# Side-chain substitutions in a nanobody against glycine cleavage system H protein

The target is a bacterial glycine cleavage system H protein.

Target sequence: MKYTEEHEWLLPDGDDLITVGITSHAAEQLGDVVFVELPEVGTEVSKDDEIVVIESVKAASDILAPLDGEIVEVNEALVDNPGKINDDPQGDAWFFKIKPADLSPMDDYMDDAGYKAFIS

Starting nanobody, numbered sequentially like the target: QGQLVESGGGLVQPGGSLRLSCADAGDTFSTSSLAWYRQAPGKERELVARIFRGDITDYADFVKGRFTISRDNAKSTLYLQMNSLKPEDTAMYYCARRERGHNLYDIEYWGQGTRVTVSA

Predicted complex (target, then binder):
């Protein structure tokens, strides 16, 4: 599993897909999530495009695309139940799956130890 | 940064009603979370009501049932309908727009305020 400075977790998921969500740290910093907007399946994105909107009682933030690629799946259950993000952020509350043009940029992201150091 | 202009304040007797308006010249009105805050003399500013993207609303416990927050995206105007006003509602009322950043942070922009005075 890899992590970004934007508090995303990135899980390679066979078939050259990457599952993306936010970390438990990010969910704690946000507090109770009340609204999420996910990208459309089929959308082509570039790294740093604003692709997810998340709003909580404490904050509102865009989540940026971690890689160039195509959005191939979204977790539609989060739209009706945004609080799932607080309950299981690194499990059932994944946001989207992306098919990247090139997997090599994953090598530049943090591993678990690197992310723990980043948030400390 | 857009300008927020509150209006509709004034002097009203206990039990009366006022409707506050907040005109927003910014381009992000319809995609932003919006709020009313108030500050009474000698007190800290406190949240009165918030309307999130998706029109989910949240009210402070002290105003629940008496006030209604709403917005008109076509007119870029935020409203606060205040009914059954009490002397303790006397305060300067501010509208605010929460603009999304990334990395779990946002910026709030504030208007100049409109004064509400509730006295016999």
């Amino acid at each position: 599993m890899k992590y970004t400075e934007e508090h995303e977790w990135l899980l390679p998921d066979g078939d050259d897909l990457i599952t993306v969500g936010i970390t438990s740290h990010a969910a704690e910093q946000l507090g109770d999530v009340v609204f999420v907007e996910l990208p459309e399946v089929g959308t082509e994105v570039s790294k740093d495009d604003e692709i997810v909107v998340i709003e909580s009682v404490k904050a509102a933030s865009d989540i940026l695309a971690p890689l160039d690629g195509e959005i191939v799946e979204v977790n539609e259950a989060l739209v009706d139940n945004p609080g799932k993000i607080n309950d299981d952020p690194q499990g059932d509350a994944w946001f989207f799956k992306i098919k990247p043009a090139d997997l090599s940029p994953m090598d530049d992201y943090m591993d678990d130890a690197g992310y723990k150091a980043f948030i400390s | 940064q857009g300008q927020l202009v509150e209006s509709g304040g004034g002097l009203v007797q206990p039990g009366g009603s006022l409707r506050l308006s907040c005109a927003d010249a910014g381009d992000t009105f319809s995609t932003s979370s919006l709020a009313w805050y108030r500050q009474a003399p000698g007190k800290e500013r406190e949240l009165v009501a918030r309307i999130f993207r998706g029109d989910i609303t949240d009210y402070a416990d002290f105003v629940k049932g008496r006030f209604t927050i709403s917005r008109d995206n076509a007119k870029s105007t935020l409203y606060l309908q205040m009914n059954s006003l009490k002397p303790e509602d006397t305060a300067m009322y501010y509208c605010a727009r929460r603009e999304r950043g990334h990395n779990l942070y946002d910026i709030e922009y504030w208007g100049q305020g409109t004064r509400v005075t509730v006295s016999a």

All structures and effects on binding described here are computed, and none has been tested by experiment.

1. With S33Y and R100M in place, the binder is predicted to fall far short of the starting sequence, which remains the working design. Binder S33, in CDR1, only grazes target E55, while R100, in CDR3, lies against target V53, A60 and S61 and forms a salt bridge with D62. Methionine gives up that charge pairing and tyrosine adds a bulky ring. The variant cannot be placed reliably on the target, and either substitution could be responsible.

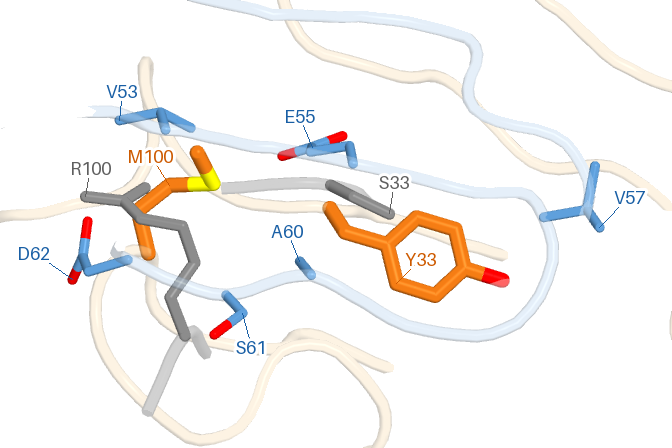
S33Y and R100M are overlaid on the earlier pose near target V53, E55 and D62, with old side chains in gray, new ones in orange and target residues in blue. Only one of the repeated predictions is pictured each time, with dashes for its possible hydrogen bonds; the discussion ignores those that don't recur across predictions.

2. The variant carrying R98H and L104F is compared with the working design, and its predicted binding is judged far worse. In CDR3, R98 hydrogen-bonds to the target backbone at S56 and A59, and L104 nestles among target H7, A26, Q29 and L30. Histidine has less reach than arginine and phenylalanine needs more room than leucine, but no dependable complex emerges to show which matters. Both are discarded.

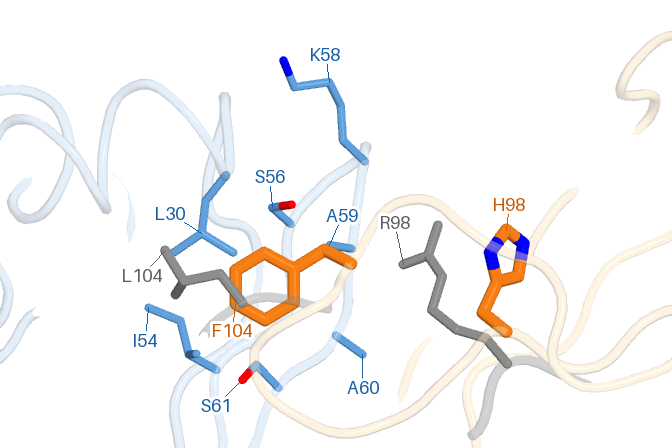
R98H and L104F are overlaid on the earlier pose beside target L30, S56, A59 and S61.

3. The D106E variant shows much poorer predicted binding and is set aside. Binder D106, in CDR3, hydrogen-bonds to the backbone of target A60, whereas glutamate leaves the binding mode uncertain. The charge is the same and the side chain is just one methylene longer, which suggests that length is tightly constrained so close to the target's main chain.

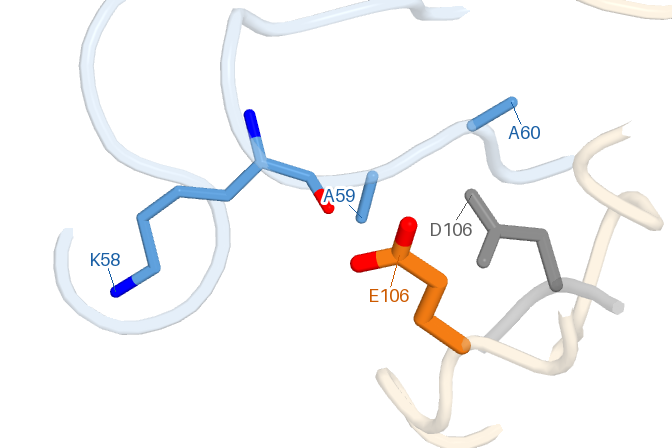
D106E is shown with target K58, A59 and A60.

4. The computed effect of D106S on binding is favorable. Serine keeps the hydrogen bond to the backbone of target A60 and also rests against that residue. A small, neutral hydroxyl probably allows a closer fit while avoiding the cost of stripping water from a carboxylate. D106S joins the working design.

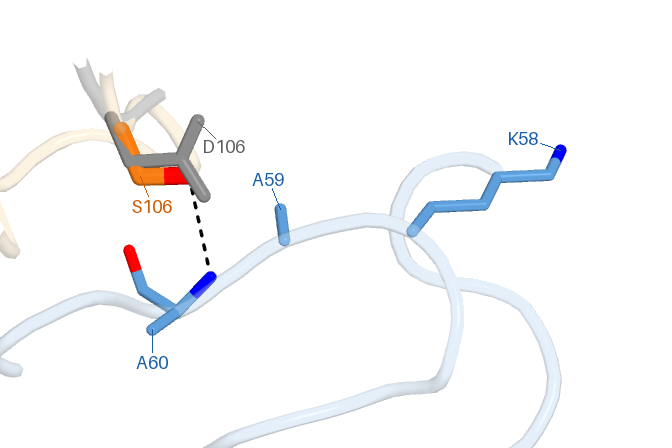
D106S is shown with target K58, A59 and A60.

5. Together, R98Y and L104D leave the binder's predicted hold on the target far looser, and neither is kept. In the working design, R98 now forms a salt bridge with target E55 and hydrogen-bonds to the backbone of S56, V57 and K58. Tyrosine cannot supply its charge, and aspartate at binder position 104 would bring a carboxylate up to the nonpolar target residues A26 and L30. Either change could explain why no convincing complex is found.

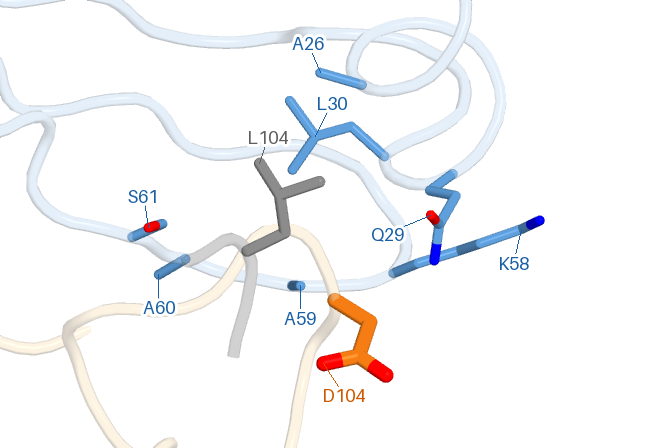
L104D is overlaid on the earlier pose near target A26, Q29, L30 and S61.

6. The variant with S33R and I56L is expected to bind far less tightly than the working design. Binder S33 at this stage hydrogen-bonds to target E55, and I56, in CDR2, brushes target V34. Arginine might seem a natural partner for glutamate, but it may be too long for a gap that serine already spans. The variant has no well-defined placement, and a contribution from I56L cannot be excluded. Both are dropped.

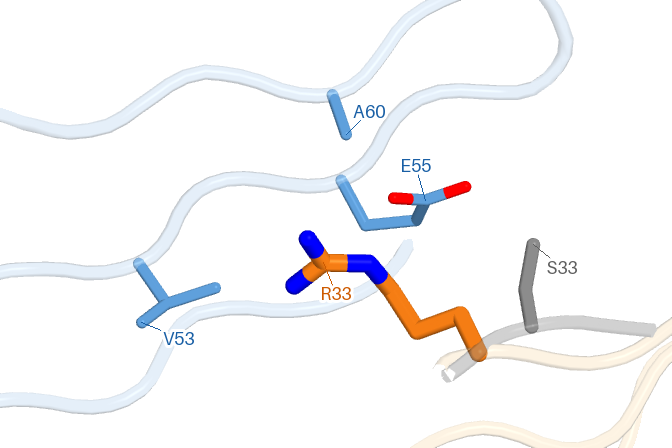
S33R is shown with target V53, E55 and A60.

7. With Y105R in place, the binder roughly matches the working design in predicted binding. Either side chain at this CDR3 position makes only glancing contact with target A60 and S61. Nearby, binder G101 gains backbone hydrogen bonds to those residues and H102 gains a hydrogen bond to target E50, while binder H102 and N103 lose theirs to target E6. These shifts may offset one another, and the working design stays as it is.

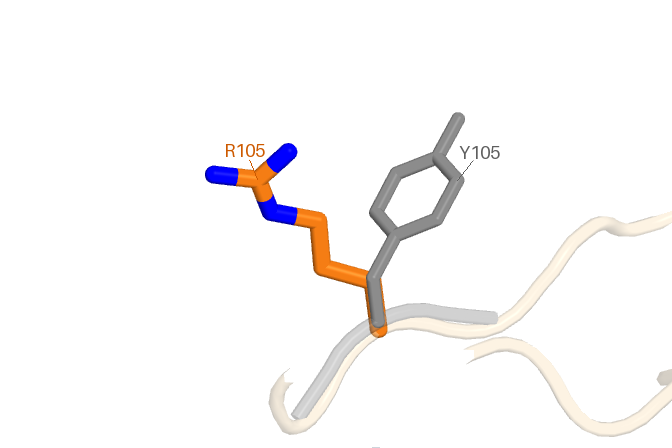
Y105R is shown with no target residue close enough to be drawn.

8. Set against the working design, the G101H variant is judged better in predicted binding, and the substitution is carried forward. This CDR3 residue keeps its main-chain hydrogen bond to the backbone of target D62 and adds one from its own backbone to target S61, while binder N103 ceases to pack against target E6. Replacing a flexible glycine may steady the loop. The contacts alone do not explain the gain, since the imidazole has no evident partner and a similar bond to S61 appears in design 7 without net benefit.

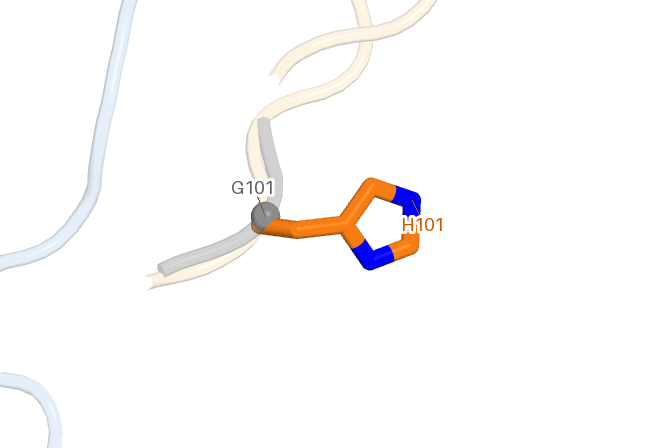
G101H is shown with no target residue near enough to appear.

9. The R100N variant shows poorer binding in the model. Asparagine still touches target A60 and S61, but it loses V53 and replaces the salt bridge to D62 with a hydrogen bond. Elsewhere, binder S33 and S106 lose their hydrogen bonds, and packing shifts around binder F52 and R53. Arginine seems to suit this site because its long stem covers nonpolar surface while its tip pairs with an acid. R100 is retained.

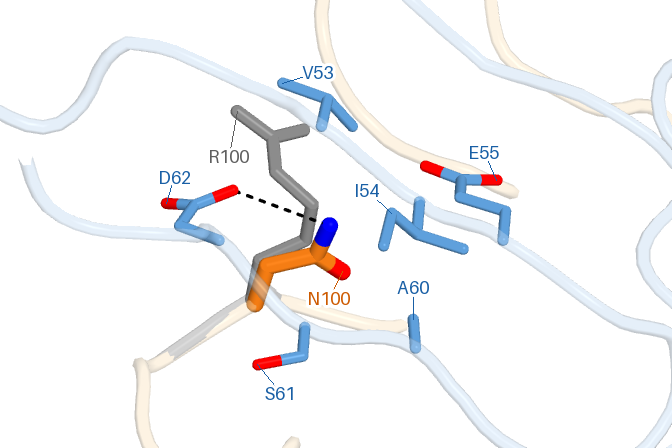
R100N is shown with target V53, A60, S61 and D62.

10. On its own, R98H has a strongly unfavorable predicted effect and is rejected. Binder R98 pairs with target E55, hydrogen-bonds to the backbone of S56 and V57, and lies along A59 and A60. Histidine, shorter and mostly neutral, probably cannot span these partners, and it gives no trustworthy complex. This substitution could by itself account for design 2, so the effect of L104F remains unknown.

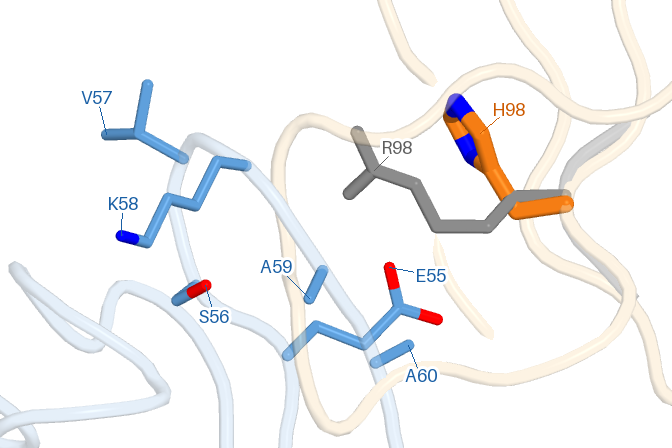
R98H is overlaid on the earlier pose beside target residues E55 through A60.

11. R53K and Y105R together leave the predicted hold on the target tighter, and both enter the working design. In CDR2, K53 preserves the salt bridge to target E37 and packs against that glutamate, whereas R53 leans on target V53. Binder position 105 still only skims target A60 and S61. Because Y105R alone is about neutral in design 7, a better fit of lysine to E37 is the likelier cause, although that comparison precedes G101H and R53K is not tested alone.

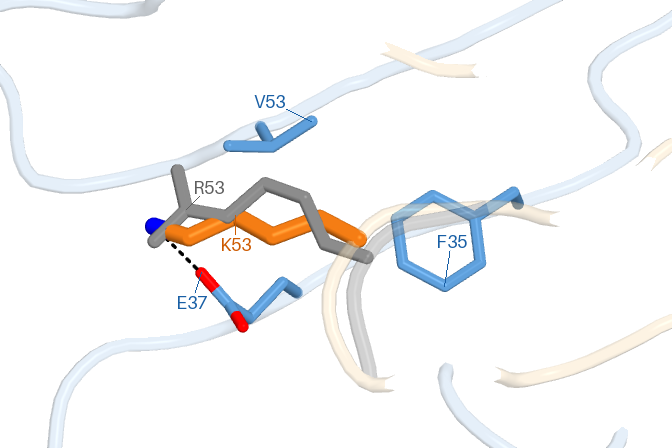
R53K is shown with target F35, E37 and V53.

12. With S33H in place, the binder is predicted to underperform the working design by a wide margin. Serine offers a hydrogen bond to target E55, and with histidine the binder has no reliable position on the target. An imidazole can also donate a hydrogen bond, so bulk or geometry is the more plausible problem. That reading agrees with designs 1 and 6, which also enlarge this residue. S33 stays.

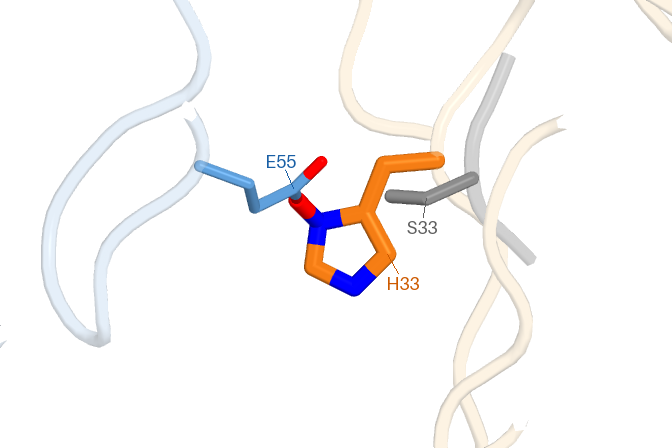
S33H is shown with target E55.

13. The variant combining I56L and R98W is judged far worse than the working design in predicted binding. Binder I56 now rests on target F35, and leucine would alter the shape of that contact. Tryptophan would replace the charged, branching hydrogen-bond donor of binder R98 with a rigid, neutral ring. Design 10 makes the loss of arginine the stronger suspect, but the new contacts are unresolved and the two effects cannot be separated. Neither substitution is adopted.

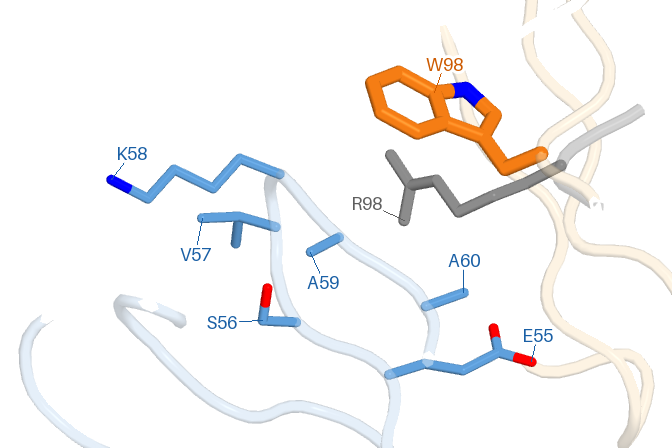
R98W is shown with target residues E55 through A60.

14. The S106R variant is expected to bind much less tightly, so serine is kept. Binder S106 sits against target A60 and hydrogen-bonds to its backbone, while arginine yields no credible bound arrangement. Long side chains of both charges have now fared badly here, which points to limited room more than to a preference in charge.

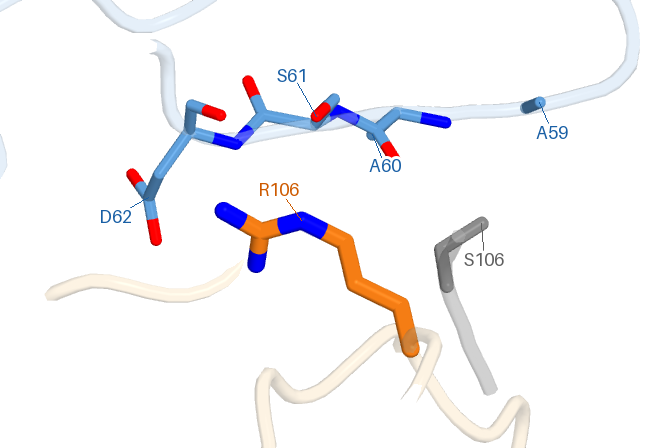
S106R is overlaid on the earlier pose near target A59, A60, S61 and D62.

15. The variant with S33M and R98K shows far poorer predicted binding and is discarded. Both original residues engage target E55. Methionine lacks the serine hydroxyl, and lysine keeps the positive charge but lacks the broad guanidinium group that can meet an acid and the target backbone at once. With no clear binding mode and two simultaneous changes, the result does not establish whether lysine alone would be tolerated.

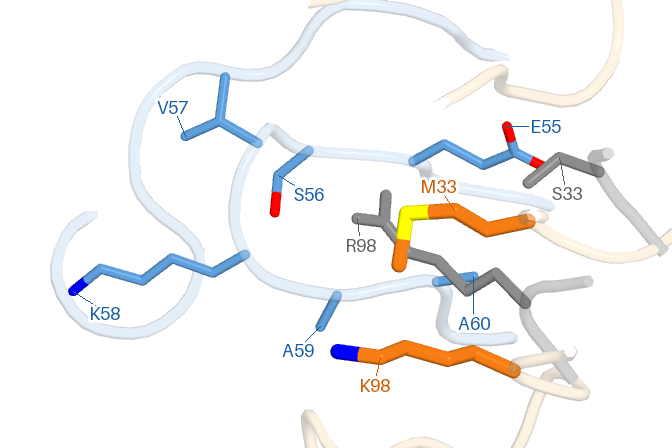
S33M and R98K are shown with target residues E55 through A60.

16. The modeled effect of L104K on binding is highly unfavorable, and leucine stays. Binder L104 fits against target H7, A26, Q29 and L30 while its backbone hydrogen-bonds to S61. The lysine variant cannot be positioned with confidence, probably because a charged group is costly to bury in this partly nonpolar patch. Design 5, which includes the opposite charge here, is consistent with that view.

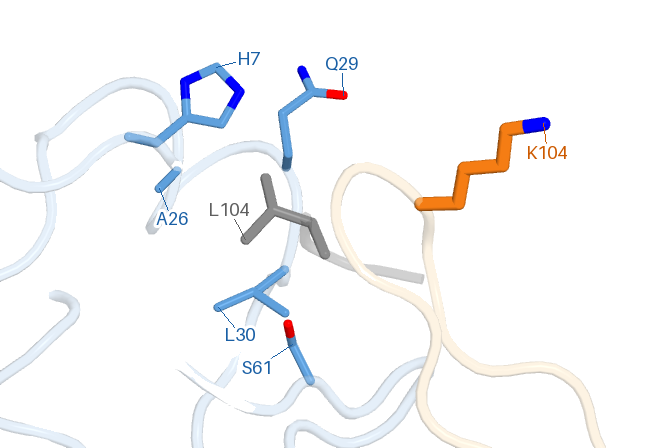
L104K is overlaid on the earlier pose among target H7, A26, Q29, L30 and S61.

17. R98H and S106N leave the predicted hold on the target much looser, and the working design is unchanged. They alter both the arginine that engages target E55, S56 and V57 and the serine beside target A60, and no reliable complex results. R98H is already very damaging alone, so this design says little about asparagine at binder position 106.

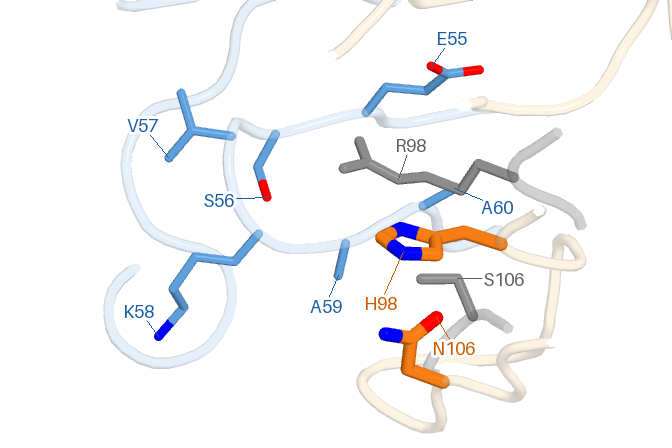
R98H and S106N are shown with target residues E55 through A60.

The best design overall is design 11, which carries R53K, G101H, Y105R and D106S. Its interface is modeled with confidence, and it is predicted to bind far better than the starting nanobody.

Final sequence: QGQLVESGGGLVQPGGSLRLSCADAGDTFSTSSLAWYRQAPGKERELVARIFKGDITDYADFVKGRFTISRDNAKSTLYLQMNSLKPEDTAMYYCARRERHHNLRSIEYWGQGTRVTVSA

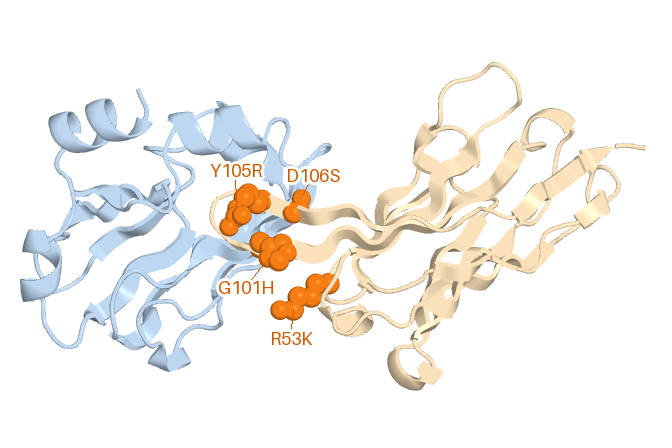
The whole final complex is shown with the target in pale blue, the binder in pale orange and the side chains that differ from the start as orange spheres.

Against this target, the predictions favor a binder whose CDR3 follows the target segment from E55 to D62 and pairs positive side chains with its acids. Arginine is preferred at binder position 98, where it reaches target E55 and the adjoining backbone, and at position 100, where it covers target V53 and pairs with D62. Leucine at binder position 104 suits the patch around target A26 and L30. Binder positions 33 and 106 favor serine, a small hydrogen-bonding partner for target E55 and the A60 backbone respectively, and position 101 favors histidine over glycine.

Around this core, the favored design sets binder K53 against target E37, while binder position 105 accepts tyrosine or arginine. Binder F52 and I56 cover the nonpolar surface at target V34 and F35, and binder H102 and N103 provide hydrogen bonds around target E6 and H7, although no design isolates the contributions of these four. The predictions argue against long or bulky side chains at binder positions 33 and 106, a charge at 104, and giving up the reach and charge of arginine at 98 or 100.